Designing a small binder for a SiaC family protein

How can a β-sheet cover a helical surface on which greasy side chains lie among charged ones? Burying nonpolar surface is usually favorable, but burying a charge without a partner is costly. That is the problem posed by this site on a SiaC family regulatory phosphoprotein domain-containing protein from Bacteroidota. The structures and binding effects here are model predictions, and experiments might show something different.

Target sequence: MGYLKIDATEDSPEVLLDADLSIFQIMGNSTPEDVNQVYKPIIDWLETDGSHLDHCQCKLFFRYLSSSSHHMVFNMLRKLNSMHNRGRKLTIEWAYENIDDDMLRLGLDFSSILEIPFEFSPRN

Starting binder, 94 residues: VVIELDDSADQIVEVDLTEDDETLSVYIYTEDDDTYVSFTFRGNEFEAEADDDGFILVFYDSGKDDAYLFVFRVKEDDNNFVEFKFLFRRLKKR

Folding the sequences together gives this model.
């Protein structure tokens, strides 16, 4: 099966995951009351239906991240990094609003401690 | 930050936090074949186990101040620690 779609809300990002089509996309705001409700389904997907994801540019575009979301985003990246280290051809596209220097620096910080390759994509 | 470690089993690594010359003493050790880190930050003690890839993640939010994210990466060779990576972020609540 390998398909998961979650619509964005005011406080949570849009999620589109499809292992058969090599789609991993998360976009929007992440300020939820309970970060587990947003990120646990994604991590569970990577461990189950998405575990055969093999070639994918994983696209992340956060317009805003709450403090607790930083923690869960790193946990998600850690899982993708583990899959990369085990031979999967995964990369990260870290998109950020062009004026958001803090989001760019966050992506650079995460990239510095992970092995999975990052590509940085400024957006207008 | 990447730090090459001496070839020893348990050790303390001192790292500079990016603000105000504050330092952190991180104790790295093995117990029952699992790797742990422990440290004290702002009067609070933290201890966490590394995952299979050597990552340790500590998130601290007192509710009264900013939140803090600590990420450690420890690499081993024959039960000795050979490399240590460290990421620290102060997460402002505005």
């Amino acid at each position: 099966m390998g398909y998961l779609k979650i619509d964005a809300t005011e406080d949570s990002p849009e999620v589109l995951l499809d292992a058969d089509l090599s789609i991993f996309q998360i976009m929007g705001n992440s300020t939820p009351e309970d970060v587990n409700q947003v990120y646990k389904p994604i991590i569970d997907w990577l461990e189950t239906d998405g575990s055969h994801l093999d070639h994918c540019q994983c696209k992340l575009f956060f317009r805003y991240l709450s403090s607790s979301s930083h923690h869960m985003v790193f946990n998600m990246l850690r899982k993708l990094n583990s899959m990369h280290n085990r031979g999967r051809k995964l990369t990260i596209e870290w998109a950020y609003e062009n004026i958001d220097d803090d989001m760019l620096r966050l992506g650079l910080d995460f990239s510095s401690i992970l092995e999975i390759p990052f590509e940085f994509s400024p957006r207008n | 930050v990447v730090i090459e470690l001496d070839d020893s089993a348990d050790q303390i690594v001192e790292v500079d936090l990016t603000e105000d010359d504050e330092t952190l003493s991180v104790y790295i050790y093995t117990e029952d074949d699992d790797t742990y880190v422990s440290f004290t930050f702002r009067g609070n003690e933290f201890e966490a186990e590394a995952d299979d890839d050597g990552f340790i993640l500590v998130f601290y939010d007192s509710g009264k101040d900013d939140a803090y994210l600590f990420v450690f990466r420890v690499k081993e060779d024959d039960n000795n620690f050979v490399e240590f990576k460290f990421l620290f972020r102060r997460l402002k609540k505005r």

The target offers nonpolar F74, L106, F110, I113 and L114, polar S67, S68, H70 and H71, basic R78, and acidic D102, D109 and E115. The binder meets it mainly with strands 6, 7 and 8. Each trial mutates the binder and is compared with the reference, the best design so far, which is initially the starting binder.

1. Binder R89, on strand 8, forms salt bridges with target D102 and D109 and lies against L106. Does R89W leave predicted binding unchanged? No, binding goes down. The tryptophan touches target H70, L106, D109 and F110 and hydrogen-bonds to D109, but the salt bridges disappear, and binder F59 loses target S67 and S68. The bulky ring may disturb the neighboring fit, and the mutation is dropped.

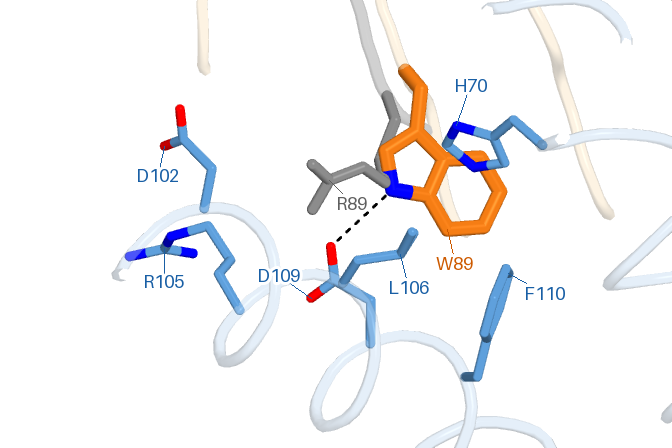
R89W, with the old side chain in gray, the new one in orange, and target residues including D102, L106, D109 and F110 in blue. Only one of the repeated predictions is pictured each time, with dashes for its possible hydrogen bonds; some don't hold up in repeat predictions, and the text doesn't count them.

2. Binder L57, on strand 6, rests on target H71 and F74. Is L57R tolerated without loss of predicted affinity? No, affinity is lost. The arginine hydrogen-bonds to target H71 and reaches N75, but leaves F74. A long, charged side chain is probably a poor match for this aromatic patch.

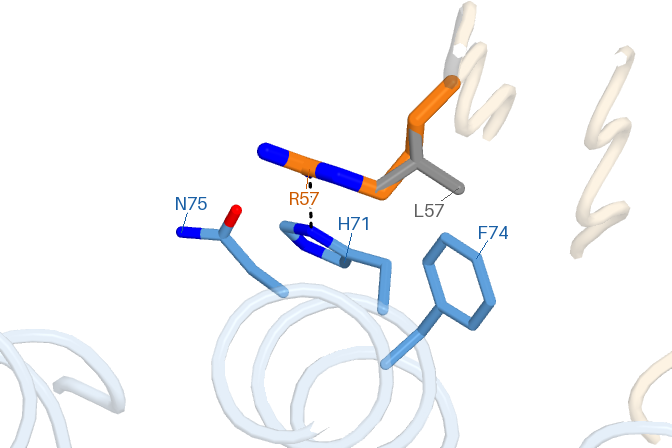
L57R beside target H71, F74 and N75.

3. Binder D53, in a loop, hydrogen-bonds to target S82, while binder L87, on strand 8, touches target D109, F110 and I113. Would D53E+L87V be a step backward? No, the prediction is more like standing still. The glutamate touches S82 without the hydrogen bond, and the shorter valine no longer reaches F110. Neither lost contact seems essential, but the pair is not kept.

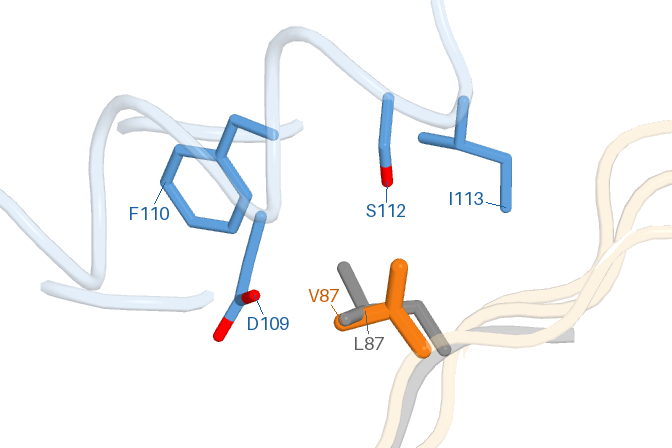
L87V with target D109, F110, S112 and I113.

4. Binder K85, on strand 8, leans on target I113. Does K85D leave computed binding unchanged? No, binding goes up. The aspartate still touches I113, while binder L57 shifts from target H71 toward R78 and binder L69 picks up H71. No new bond at position 85 explains the gain, which may be indirect. K85D is carried forward in the new reference.

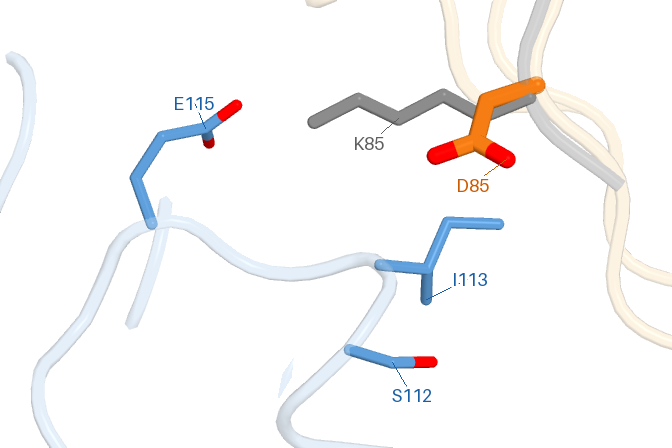
K85D near target S112, I113 and E115.

5. Binder R73, on strand 7, touches target I113 and forms a salt bridge with E115, and the binder's terminal R94 grazes target Y64. Is R73D+R94K tolerated? No, predicted affinity falls sharply. D73 places a negative charge close to target E115, and K94 has no steady contact. Replacing attraction with repulsion is the likely cause, although the two mutations are not separated here.

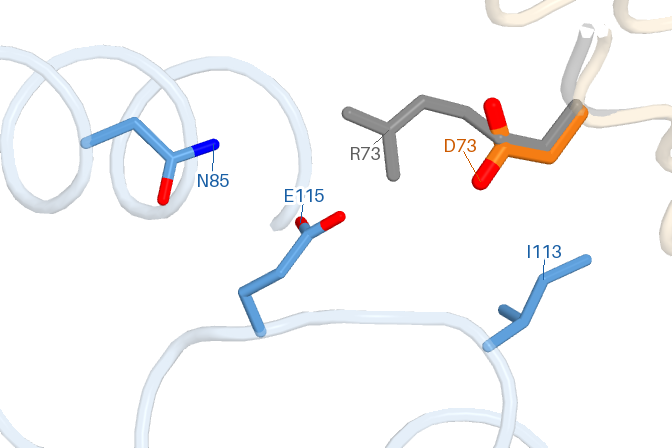
R73D with target N85, I113 and E115.

6. Binder F59, on strand 6, covers target S67, S68 and H71. Would F59A set the binder back? Yes, modelled binding worsens. Alanine keeps H71 but cannot reach the serines. The flat ring probably supplies useful packing here, even though its partners are polar.

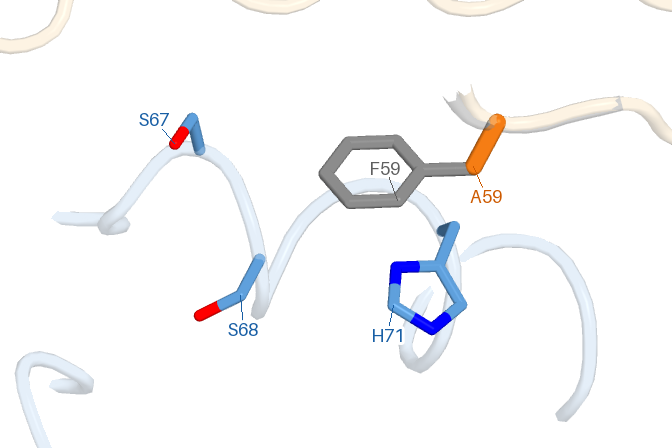
F59A opposite target S67, S68 and H71.

7. Binder L57 now contacts target F74 and R78, and binder A67, on strand 7, only brushes target S67. Does L57M+A67V leave binding as it is? No, it is predicted to weaken. The methionine trades R78 for H71 and the valine settles against S67, but binder L69 loses target H71 and F110. Either longer or bulkier side chain could be displacing its neighbors.

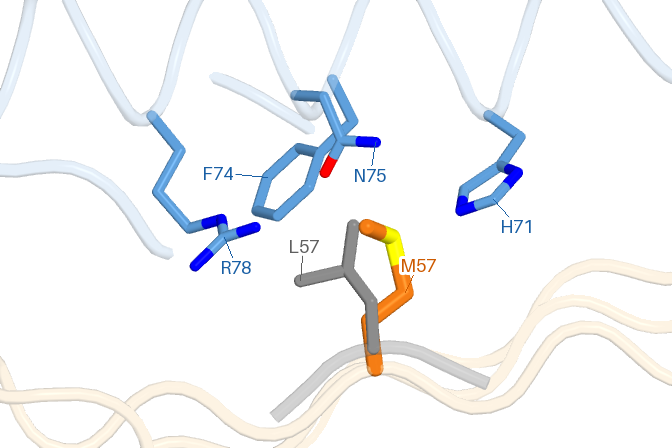
L57M among target H71, F74, N75 and R78.

8. Binder F55, on strand 6, nestles among target F74, R78, I113 and L114. Can F55T be made without loss of affinity? No, the predicted loss is large. Threonine keeps F74 and R78 but falls short of I113 and L114, and binder D53 loses both its hydrogen bond to target S82 and a salt bridge to R86. The ring appears to bridge this patch and steady the adjoining loop.

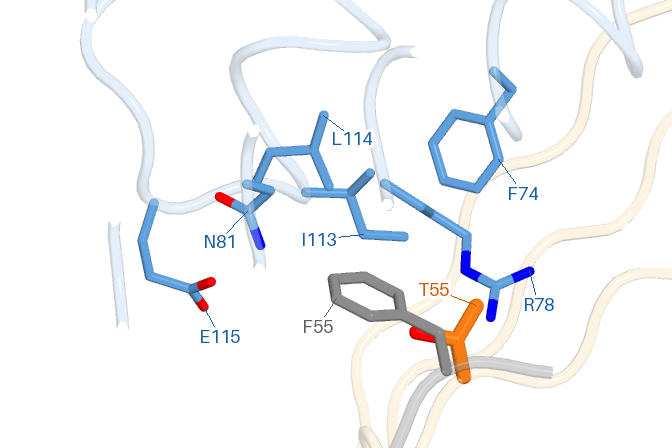
F55T with target F74, R78, I113 and L114.

9. Binder R73 still pairs with target E115 and touches I113. Would R73H be a step backward? Yes, computed binding worsens. Histidine retains I113 but not the salt bridge, and binder F55 slips off target F74. Being shorter and mostly uncharged at neutral pH, histidine is probably an inadequate partner for the glutamate.

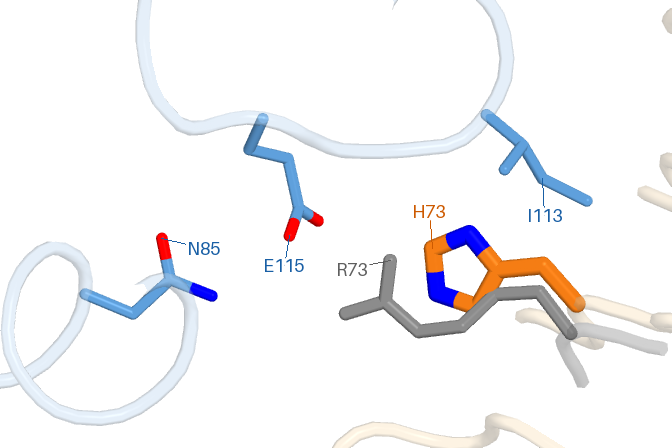
R73H near target N85, I113 and E115.

10. On strand 6, binder F55 contacts target F74, R78, I113 and L114, and binder L57 shares F74 and R78. Does F55Y+L57A leave predicted binding unchanged? No, binding goes up. The tyrosine gives up F74 but stays against R78, I113 and L114. It adds hydrogen bonds to E115 and the I113 backbone, plus a backbone hydrogen bond with R78, while A57 touches F74. The hydroxyl plausibly satisfies polar groups at the rim of the patch, and alanine may make room, but neither mutation is tested alone. Both join K85D in the reference.

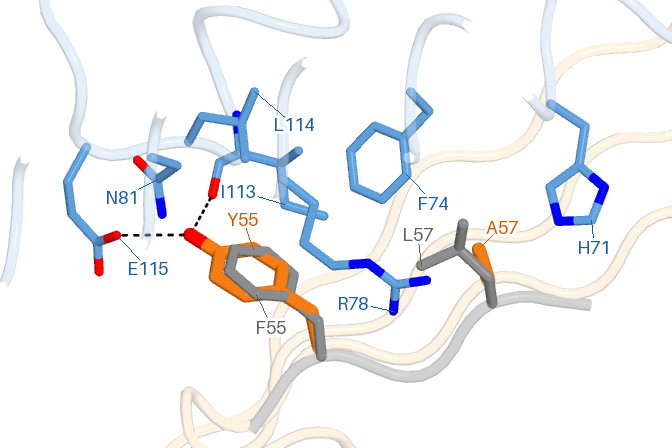
F55Y+L57A with target F74, R78, I113, L114 and E115.

11. Binder V2, on strand 1, has no steady target contact, whereas binder R94 now lies on target Y64 and hydrogen-bonds to the L65 backbone. Is V2L+R94N tolerated? Yes, with predicted affinity about the same. Neither new residue holds on to the target, so the contacts of the chain end seem to be worth little. The reference stands.

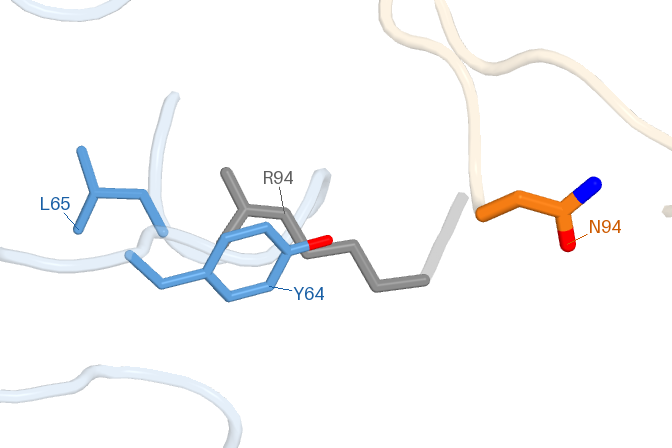
R94N near target Y64 and L65.

12. Binder R73 forms its salt bridge with target E115, and binder L91, on strand 8, rests on target S67 and H70. Would R73K+L91I be a setback? No, in the model it is closer to standing still. Lysine keeps the salt bridge and touches I113, and isoleucine meets the same partners as leucine. This suggests that position 73 needs a positive charge more than arginine in particular. The pair is not adopted.

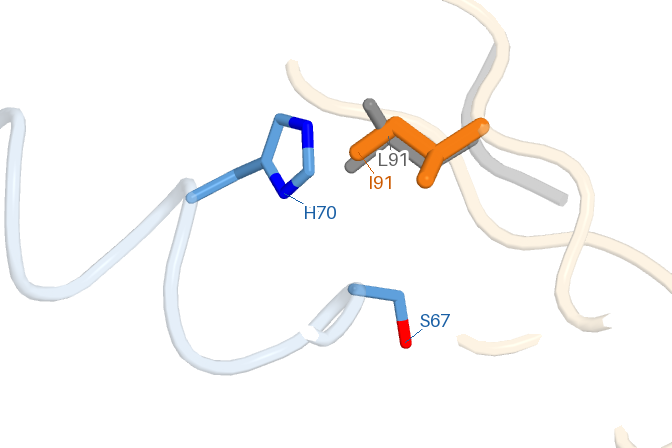
L91I against target S67 and H70.

13. Binder S38, on strand 4, has no lasting contact with the target, and binder L91 touches target S67 and H70. Does S38A+L91I leave binding unchanged? Yes, as far as the prediction can tell. A38 also stays clear of the target, and I91 keeps both partners, which apparently accept either branched side chain.

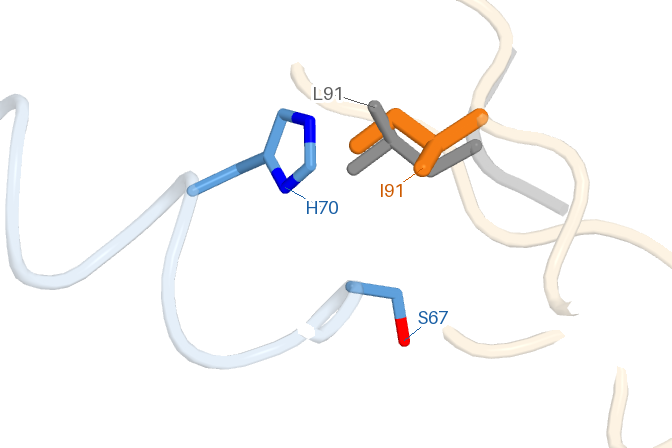
L91I with target S67 and H70.

14. Binder R89 pairs with target D102 and D109 and touches L106, while binder R94 holds target Y64 and L65. Is R89F+R94Q tolerated without loss of affinity? Yes, computed affinity hardly moves. Phenylalanine lies on L106, D109 and F110, and the glutamine lets go of the target. Nonpolar packing may make up for the lost salt bridges. The tryptophan of trial 1 may therefore have suffered from its size, although it sat in a different reference.

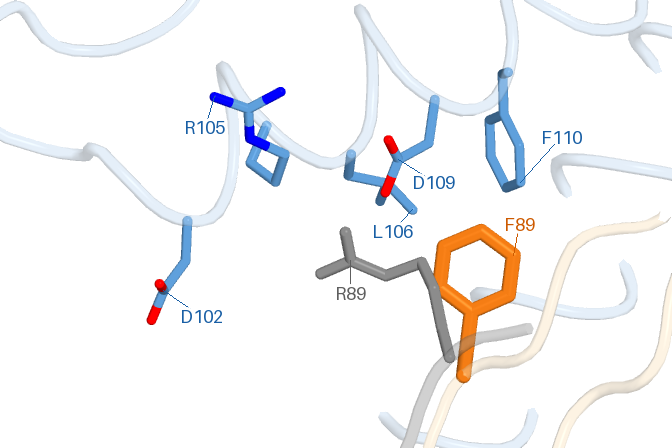
R89F with target D102, R105, L106, D109 and F110.

15. Binder V71, on strand 7, sits against target F74 and I113. Would V71I be a step backward? No, the design is predicted to hold its ground. The extra carbon reaches target F110, while binder R89 loses its packing against D109. There seems to be room for isoleucine but no net reward, so valine stays.

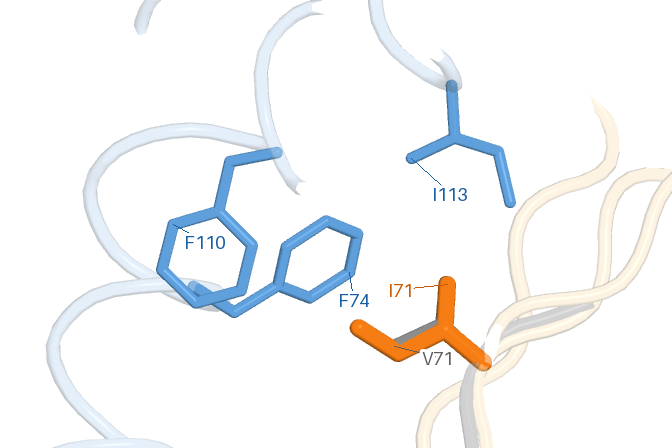
V71I facing target F74, F110 and I113.

16. Binder D34, on strand 4, makes no steady target contact. Does the charge reversal D34K leave modelled binding unchanged? Yes, essentially. The lysine finds no partner either, so this position is probably too remote for its charge to matter.

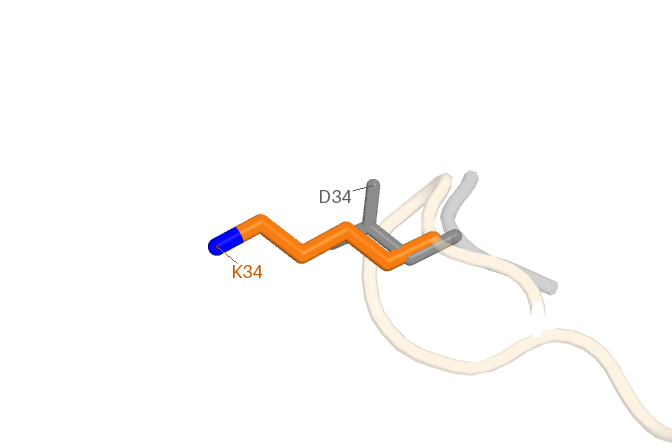
D34K, with no target residue close enough to be drawn.

17. Binder L91 contacts target S67 and H70, and binder R94 contacts target Y64 and L65. Is L91I+R94Q tolerated? Yes, with much the same expected affinity. I91 preserves the packing and Q94 detaches, which again suggests that the terminal arginine is dispensable. The reference is retained.

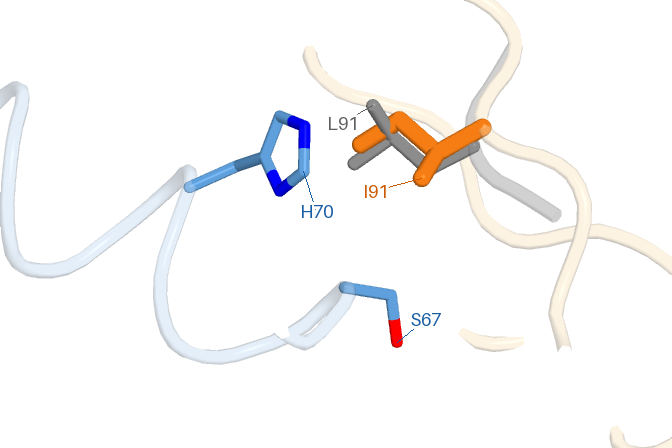
L91I beside target S67 and H70.

18. Binder F59 covers target S67, S68 and H71, and binder L91 lies on target S67 and H70. Would F59R+L91E cost the binder ground? Yes, predicted binding worsens. The arginine hydrogen-bonds to S67 and touches S68 and H71, and the glutamate keeps the leucine's partners. Although contact persists, partly burying charges against a largely neutral surface is probably costly. Either mutation could be responsible.

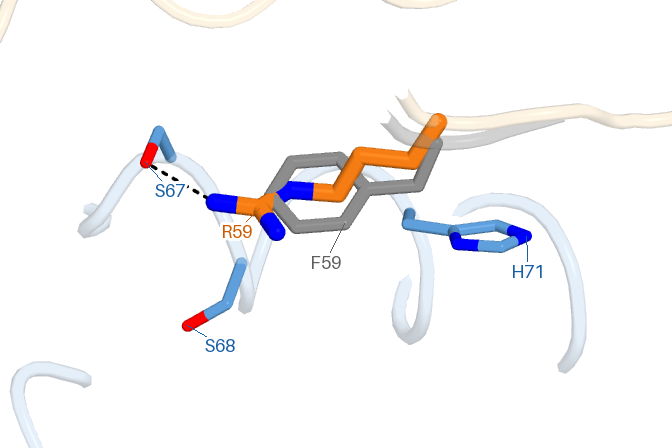
F59R with target S67, S68 and H71.

19. Binder I56, on strand 6, just grazes target R78, and binder R73 pairs with target E115. Does I56Y+R73N leave computed binding unchanged? No, binding goes down. Y56 remains marginal, and N73 only skims I113 and E115. The missing salt bridge is the likelier cause, since every replacement at position 73 that lacks a full positive charge accompanies a predicted loss.

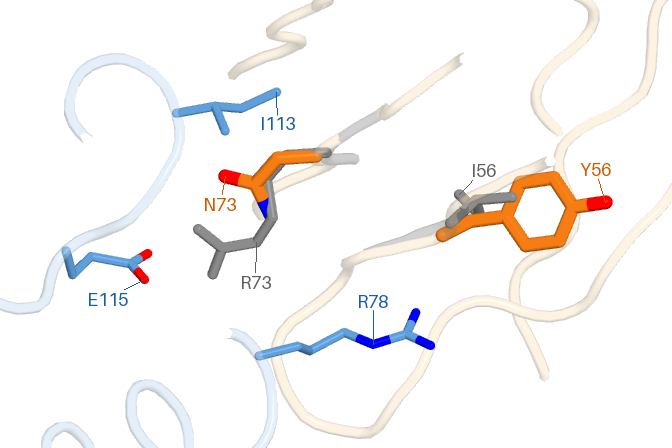
I56Y+R73N with target R78, I113 and E115.

The best design is the reference from trial 10, F55Y+L57A+K85D. It has a confidently modelled interface and is predicted to bind better than the starting binder.

Final binder: VVIELDDSADQIVEVDLTEDDETLSVYIYTEDDDTYVSFTFRGNEFEAEADDDGYIAVFYDSGKDDAYLFVFRVKEDDNNFVEFDFLFRRLKKR

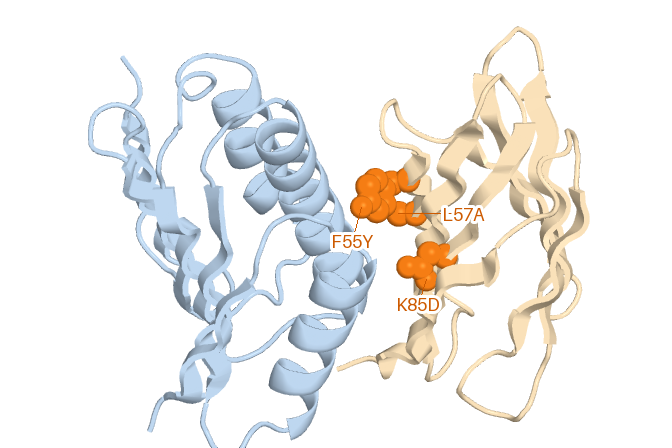
The final complex, with the target in pale blue, the binder in pale orange, and the side chains that differ from the start as orange spheres.

What does this target want from a binder? The predictions favor an aromatic ring at binder position 55, against target R78, I113 and L114, with tyrosine at 55 and alanine at 57 the best combination tried. They also favor phenylalanine at 59 over target S67, S68 and H71, and arginine or lysine at 73 opposite target E115. Aspartate is preferred to lysine at 85, for reasons the contacts do not reveal.

Branched nonpolar side chains at binder positions 69, 71, 87 and 91 complete the packing, and conservative swaps at the last three are tolerated. Position 89 accepts arginine or phenylalanine, and positions 2, 34, 38 and 94 appear to matter little. The predictions argue against small side chains at 55 or 59, a neutral or especially an acidic residue at 73, arginine at 57 and tryptophan at 89. They also disfavor charging 59 and 91 together, or combining methionine at 57 with valine at 67.